Scientist: The target is a zinc-binding protein from Shewanella: MNQIINNGDLPLVYSCSGSSNVAQLANSLAIELNALGIAEMSCISGVGGNVRPLVKLAKSGRPIIAIDGCPLSCSASCLNQHNIKATHHFELTNTMNLQKRQYNQCSQTDLQSALAMIISKISD

The starting minibinder is: DRRIRMRLERRAEELMAELRRLRRSGASAAAFRRVMRRLVYALQALVEIRERERRRARHGRHHHQ

Co-folded model of the target and the binder:
């Protein structure tokens, strides 16, 4: 029996960028998923900017986790520009019932709750 | 309460370290998922305890009277 980790390469994770609490939380979640070895974080700016190797990576067929802080869904939009639909898309204001606020902090409770929800959903 | 929270924080850190070890060693997907489920339970318990502490601090006000 072959030992296959995650049936191939790790999923890719992309997060939006921005200064709001939810945008910074989205970025923190992607970083933590990468650090835990659950996903490989890649650069959404490279996808949005049509940087050839990063677009190729996004089109590789690996599962994709997109985390957006608000309904504008910038990560999902960058991927959609290349006809890529994320395998899992989390929009934090809707999925976690978080309010968007223009400040640079997320609570540790919000981070842990979102991380638990994401890990649970992708482990199904 | 504080002692229980600190134990759960340590438990979550241990489980996160275990996930990193399993990834490096090429462990099976099933083994990885088992540790992930334990981590989710630990994180959810920790969120619940921290929320209870916050509610009690807002209602008690023992330190500010």
């Amino acid at each position: 029996m072959n030992q296959i980790i995650n049936n191939g390469d790790l999923p890719l994770v992309y997060s939006c960028s921005g200064s709001s609490n939810v945008a910074q939380l989205a970025n923190s979640l992607a970083i933590e998923l990468n650090a835990l070895g659950i996903a490989e974080m890649s650069c959404i700016s490279g996808v949005g900017g049509n940087v050839r190797p990063l677009v190729k990576l996004a089109k590789s067929g690996r599962p994709i986790i997109a985390i957006d802080g608000c309904p504008l869904s910038c990560s999902a939009s960058c991927l959609n520009q290349h006809n890529i639909k994320a395998t899992h898309h989390f929009e934090l204001t809707n999925t976690m019932n978080l309010q968007k606020r223009q400040y640079n902090q997320c609570s540790q409770t919000d981070l842990q709750s979102a991380l638990a929800m994401i890990i649970s959903k992708i482990s199904d | 309460d504080r002692r229980i929270r600190m134990r759960l924080e340590r438990r979550a850190e241990e489980l996160m370290a275990e996930l990193r070890r399993l990834r490096r060693s090429g462990a099976s997907a099933a083994a990885f998922r088992r540790v992930m489920r334990r981590l989710v339970y630990a994180l959810q318990a920790l969120v619940e305890i921290r929320e209870r502490e916050r509610r009690r601090a807002r209602h008690g006000r023992h330190h500010h009277q």

Colleague: Every structure and effect here comes from computational prediction, not measurement.

Scientist: The binder's R23, in helix 1, lies against the target's G37 and hydrogen-bonds to its backbone. What does R23L do?

Colleague: It is predicted to bind worse, so the starting design remains the baseline. The variant has no reliable placement on the target. Leucine's side chain cannot donate a hydrogen bond, which probably costs the binder an anchor on this loop.

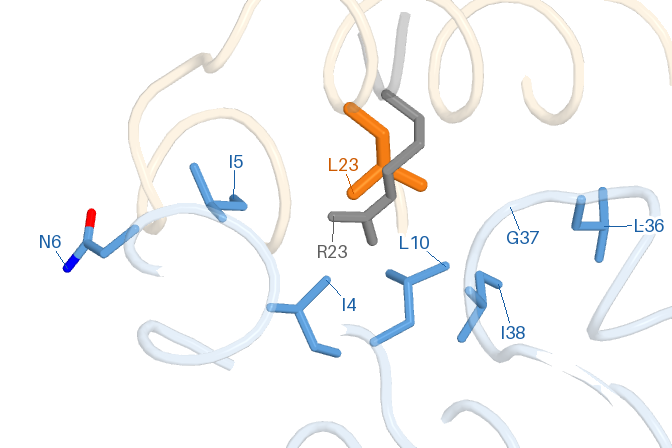
R23L is shown near target residues I5, L36, G37 and I38, with the old side chain gray, the new one orange and the target's residues blue. Each close-up shows one of several predicted models, with close polar atoms joined by dashes; the discussion ignores those that don't recur across predictions.

Scientist: What about R23E, putting an acid in place of that contact with G37?

Colleague: The modelled interaction gets weaker, and the edit is dropped. The binding geometry is uncertain, but a carboxylate would be a poor partner for the backbone oxygen that arginine can bond to.

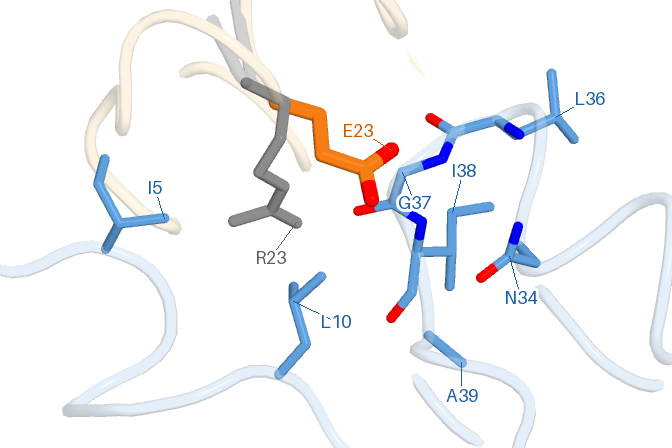
R23E is overlaid on the baseline pose, near target residues L36, G37 and I38.

Scientist: One turn earlier, the binder's R20 rests on the target's L36. How does R20T fare?

Colleague: It is predicted to be neutral, so R20 stays. Threonine only grazes the target's A35 and L36, suggesting that close packing from this position contributes little.

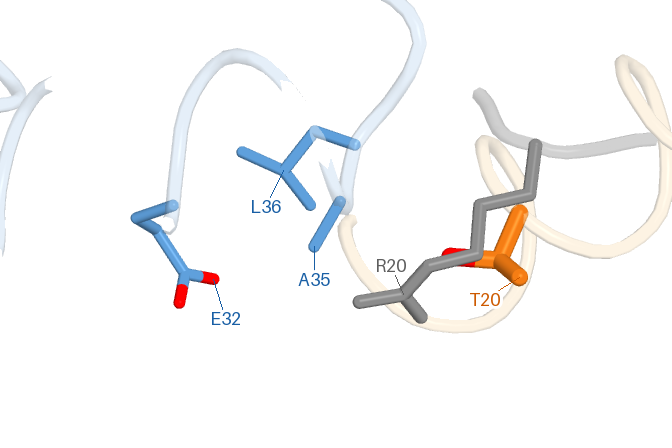
R20T is shown with target residues E32, A35 and L36.

Scientist: Back at the binder's R23 and its bond to the G37 backbone, what happens with R23Q?

Colleague: It is predicted to diminish binding and is not kept. No dependable pose emerges. Glutamine can donate hydrogen bonds, so arginine's reach or positive charge may matter as well.

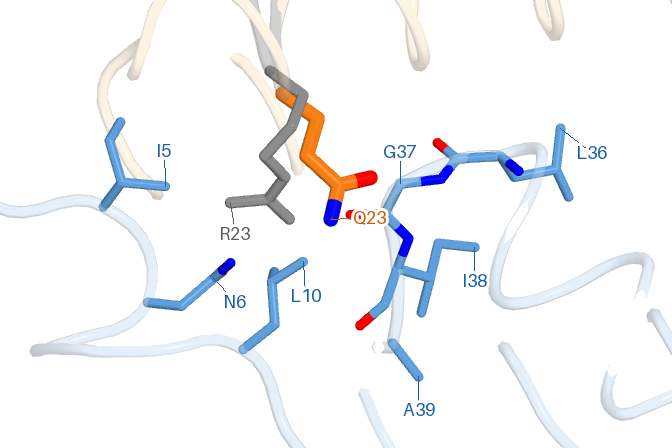
R23Q is overlaid on the baseline pose, near target residues I5, G37 and I38.

Scientist: The binder's M16, also in helix 1, sits against the target's L36. What does M16K do?

Colleague: This variant is predicted to bind far better and becomes the baseline. K16 keeps the L36 contact and forms a salt bridge with the target's E32, while the binder's A29 gains contact with the target's I5. Lysine seems to suit both neighbours, offering a hydrocarbon stem to the leucine and a charged tip to the glutamate.

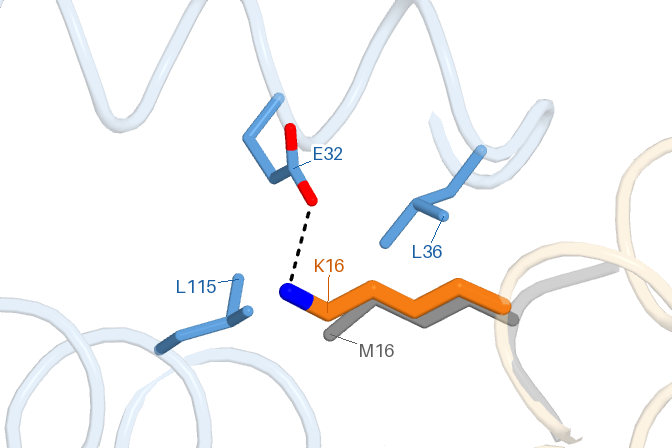
M16K is shown with target residues E32, L36 and L115.

Scientist: In this baseline, the binder's R23 touches the target's I5 and G37 and hydrogen-bonds to both backbones. What about R23P?

Colleague: It is predicted to destabilize the complex greatly, so R23 stays. Proline makes no steady target contact, and the binder shifts: its A29 and F32 leave I5, and its R24 meets the target's L10. Besides removing the hydrogen bonds, proline may distort helix 1.

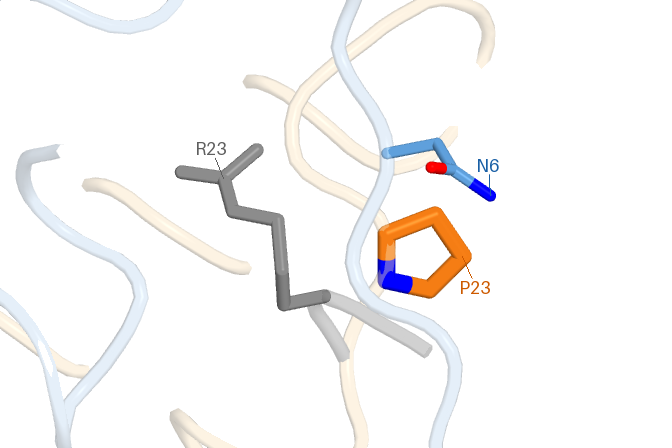
R23P is shown near target residue N6, with the baseline binder overlaid on the variant's pose.

Scientist: In helix 2, the binder's V40 nestles against the target's I119 and S120. How does V40A compare?

Colleague: Predicted binding is about the same, and the baseline keeps valine. Alanine retains only I119, but the binder's R23, R33 and M36 gain contacts with the target's L10, S123 and I122, respectively. Those may offset what the smaller side chain gives up.

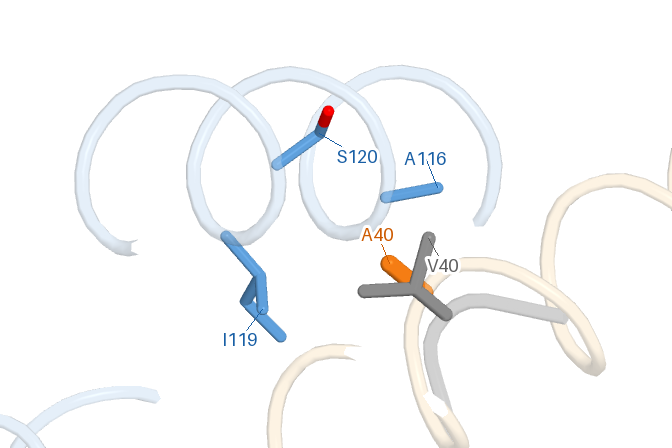
V40A is shown with target residues A116, I119 and S120.

Scientist: The binder's E53, further along helix 2, has no consistent contact with the target. What does E53M do?

Colleague: The modelled interaction is essentially unchanged, and the edit is left out. Methionine finds no steady partner either, so this position probably lies outside the interface.

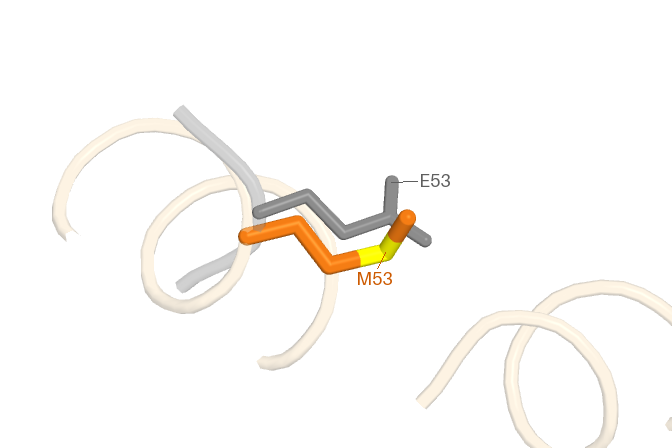
E53M is shown with no target residue close enough to be drawn.

Scientist: The binder's L19, in helix 1, leans on the target's L36. What happens with L19K?

Colleague: It is predicted to be strongly deleterious, so leucine stays. The variant cannot be placed with confidence. A likely reason is that lysine replaces a nonpolar contact between two leucines with a charge that is costly to bury.

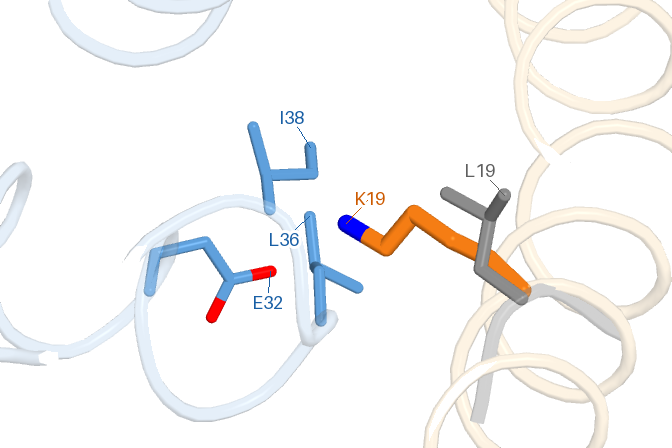
L19K is overlaid on the baseline pose, near target residues E32, L36 and I38.

Scientist: And M36I? The binder's M36, in helix 2, contacts the target's I38 and I119.

Colleague: That variant is predicted to bind far worse and is set aside. Isoleucine only brushes the target's I38, I119 and S123. The binder also loses R23's hydrogen bond to G37, A29's contact with I5 and V47's with T109. Both side chains are hydrophobic, so shape is the probable cause: flexible methionine can extend where a shorter, branched residue cannot.

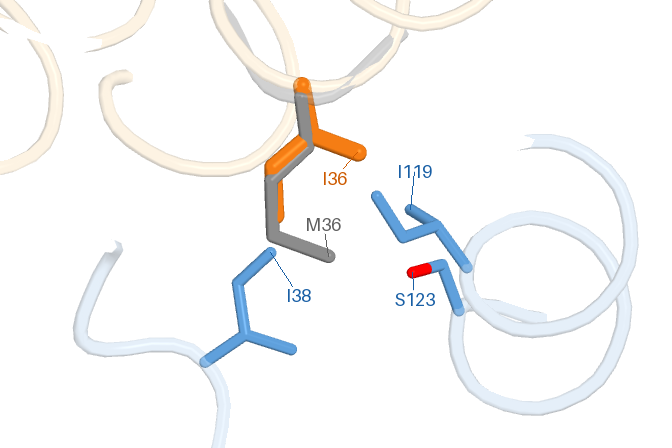
M36I is shown with target residues I38, I119 and S123.

Scientist: The binder's E51, in helix 2, has no steady partner on the target. What does reversing its charge with E51R do?

Colleague: It is predicted to boost binding, making M16K+E51R the baseline. R51 makes only glancing contact with the target's T109 and S113. Elsewhere, the binder's R33 gains packing and a hydrogen bond with the target's Q3, while R23 loses its packing against G37 and A29 leaves I5. These contacts do not clearly explain the gain, though added positive charge might suit a surface carrying the target's D110.

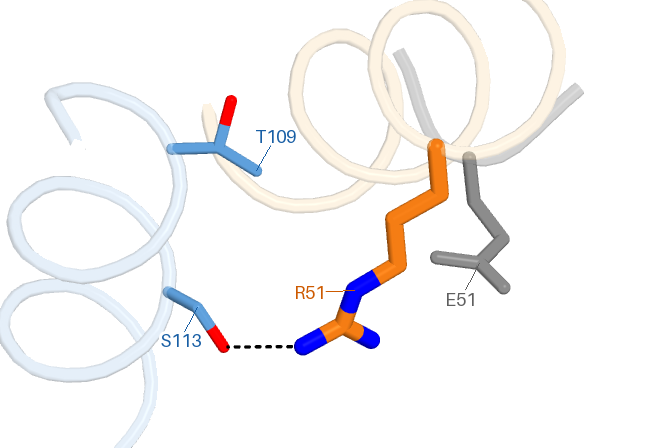
E51R is shown with target residues T109 and S113.

Scientist: The binder's R23 still hydrogen-bonds to the target's G37 backbone. How does R23I fare?

Colleague: The modelled interaction gets much weaker, and arginine is retained. There is no trustworthy pose to inspect. Like leucine, isoleucine lacks a side-chain donor, so it presumably cannot hold the loop.

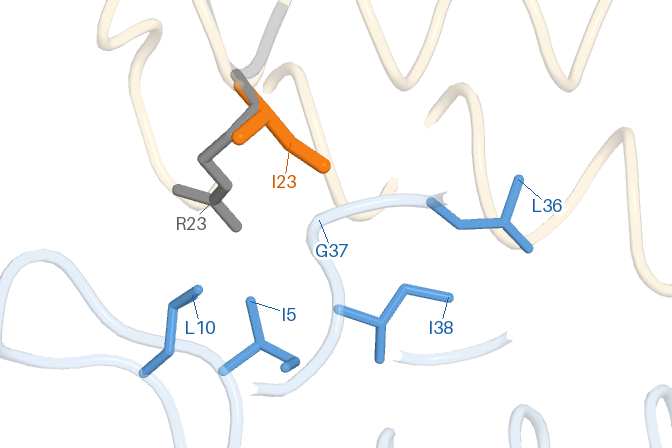
R23I is overlaid on the baseline pose, near target residues I5, G37 and I38.

Scientist: The binder's K16 pairs with the target's E32 and lies along L36. What about K16N?

Colleague: It is predicted to diminish binding sharply, so lysine stays. Asparagine still touches L36, but the salt bridge is gone. Since methionine also touches L36 and also falls well short of lysine, the charge pair is probably what counts.

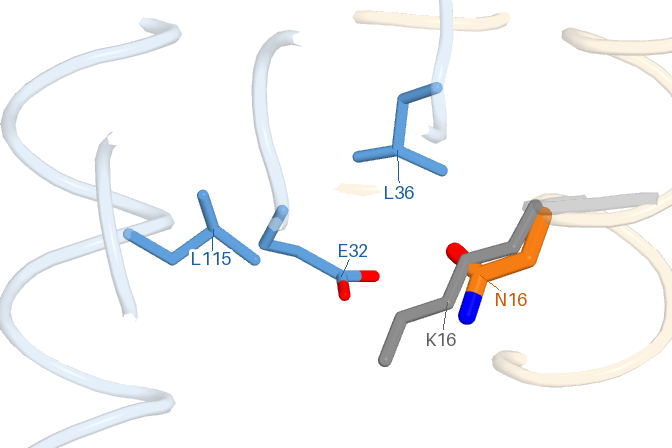
K16N is shown with target residues E32, L36 and L115.

Scientist: The binder's Q44, in helix 2, just grazes the target's A116. What does Q44H change?

Colleague: The edit is predicted to be neutral and is not carried forward. Histidine sits more fully against A116, and the binder's R23 regains its packing with G37. Apparently those extra contacts add little.

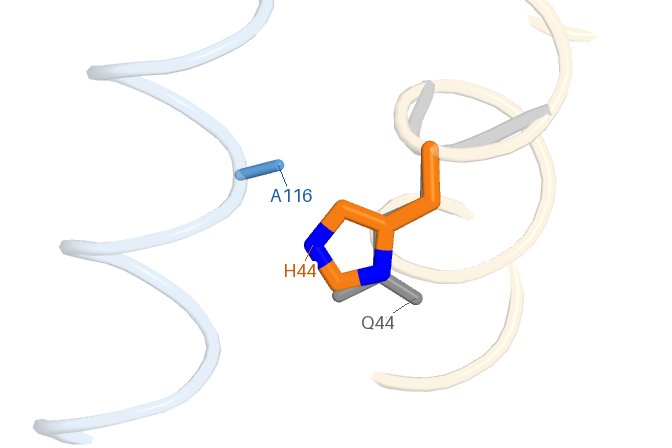
Q44H is shown with target residue A116.

Scientist: Returning to the binder's V40, against the target's I119 and S120, what does V40L do?

Colleague: It is predicted to destabilize the complex, so the baseline stands. Leucine keeps both contacts and adds the target's A116. The binder's R23 settles against G37 and its R50 hydrogen-bonds to T109, but its V47 loses the target's T109 and Q112. The extra bulk may disturb how helix 2 sits further along.

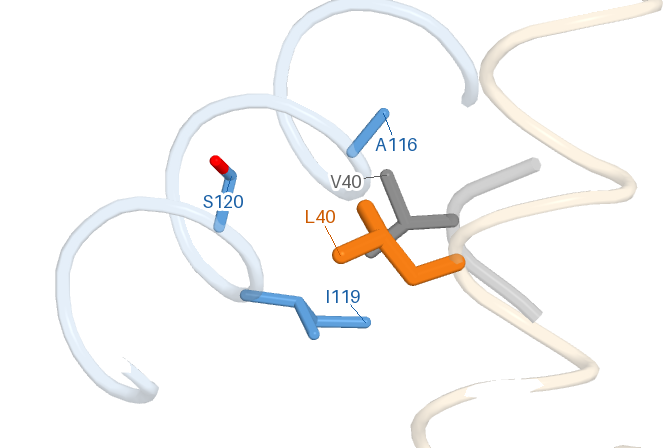
V40L is shown with target residues A116, I119 and S120.

Scientist: And V40Q, a polar residue in place of that same valine on I119 and S120?

Colleague: It is predicted to bind worse and is dropped. Glutamine touches A116 and S120, while the binder's L39 picks up I119. The binder's A29 and R33 lose the target's N6 and Q3, respectively. With alanine tolerated and both larger residues disfavored, space here seems limited.

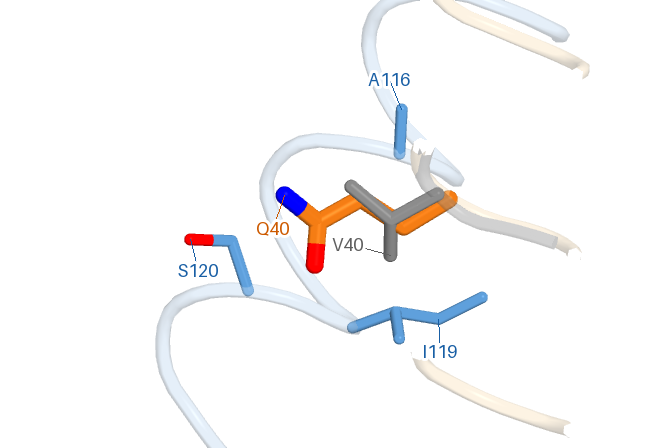
V40Q is shown with target residues A116, I119 and S120.

Scientist: The binder's V47, in helix 2, sits among the target's T109, Q112 and S113. What happens with V47Q?

Colleague: The modelled interaction gets far weaker, so valine stays. Glutamine merely brushes S113, and the binder's A29 and R33 again lose N6 and Q3. Although the surrounding residues are polar, a compact shape that fits against their carbon atoms seems more useful than a longer polar side chain.

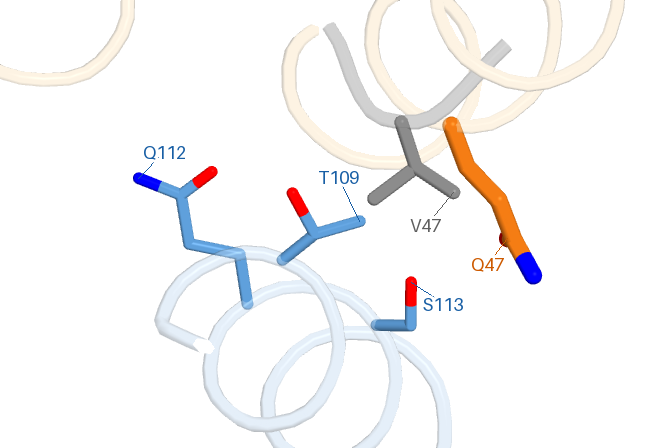
V47Q is shown with target residues T109, Q112 and S113.

Scientist: One turn further on, the binder's R50 hydrogen-bonds to the target's Q112. How does R50K compare?

Colleague: It is predicted to be beneficial and joins the baseline. Lysine keeps the Q112 bond and also rests against the target's T109, while the binder's R23 regains its packing with G37. The slimmer tip may fit better while preserving the charge and a hydrogen-bond donor.

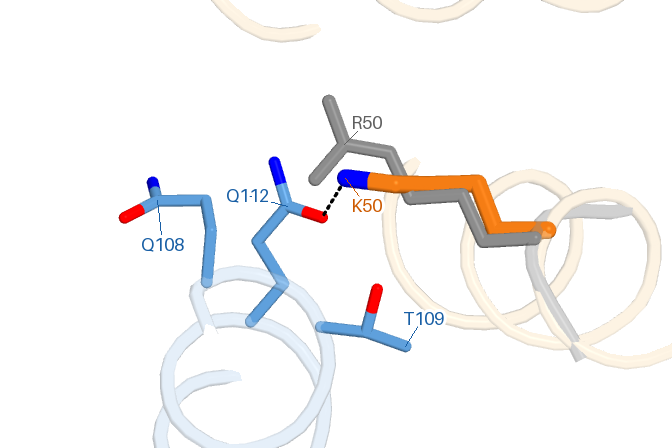
R50K is shown with target residues Q108, T109 and Q112.

Scientist: Which design is best overall?

Colleague: M16K+R50K+E51R, which has a confidently modelled interface and is predicted to bind far better than the start. Its sequence is: DRRIRMRLERRAEELKAELRRLRRSGASAAAFRRVMRRLVYALQALVEIKRRERRRARHGRHHHQ

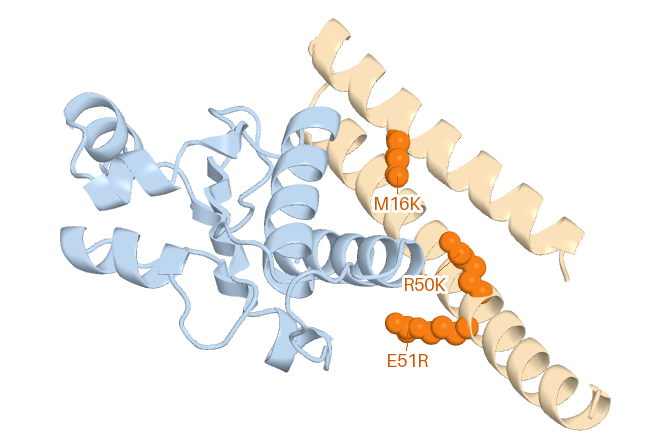
The final complex is shown with the target pale blue, the binder pale orange and the side chains changed by M16K+R50K+E51R as orange spheres.

Scientist: So what does this target want from a binder?

Colleague: On binder helix 1, the predictions favor lysine at 16 to pair with the target's E32, nonpolar leucine at 19 against L36, and arginine at 23 to bond to the G37 backbone.

On helix 2, they favor flexible methionine at 36 among the target's isoleucines, a small residue at 40 against I119, and compact valine at 47 beside T109, Q112 and S113. Lysine is preferred to arginine at 50, and arginine to glutamate at 51, the latter for unclear reasons. The binder's A29, F32, R33 and L43 also line the modelled interface, but no variant tests them.

The predictions argue against replacing R23, removing the charge at 16, adding one at 19, putting branched isoleucine at 36, or using longer side chains at 40 and 47.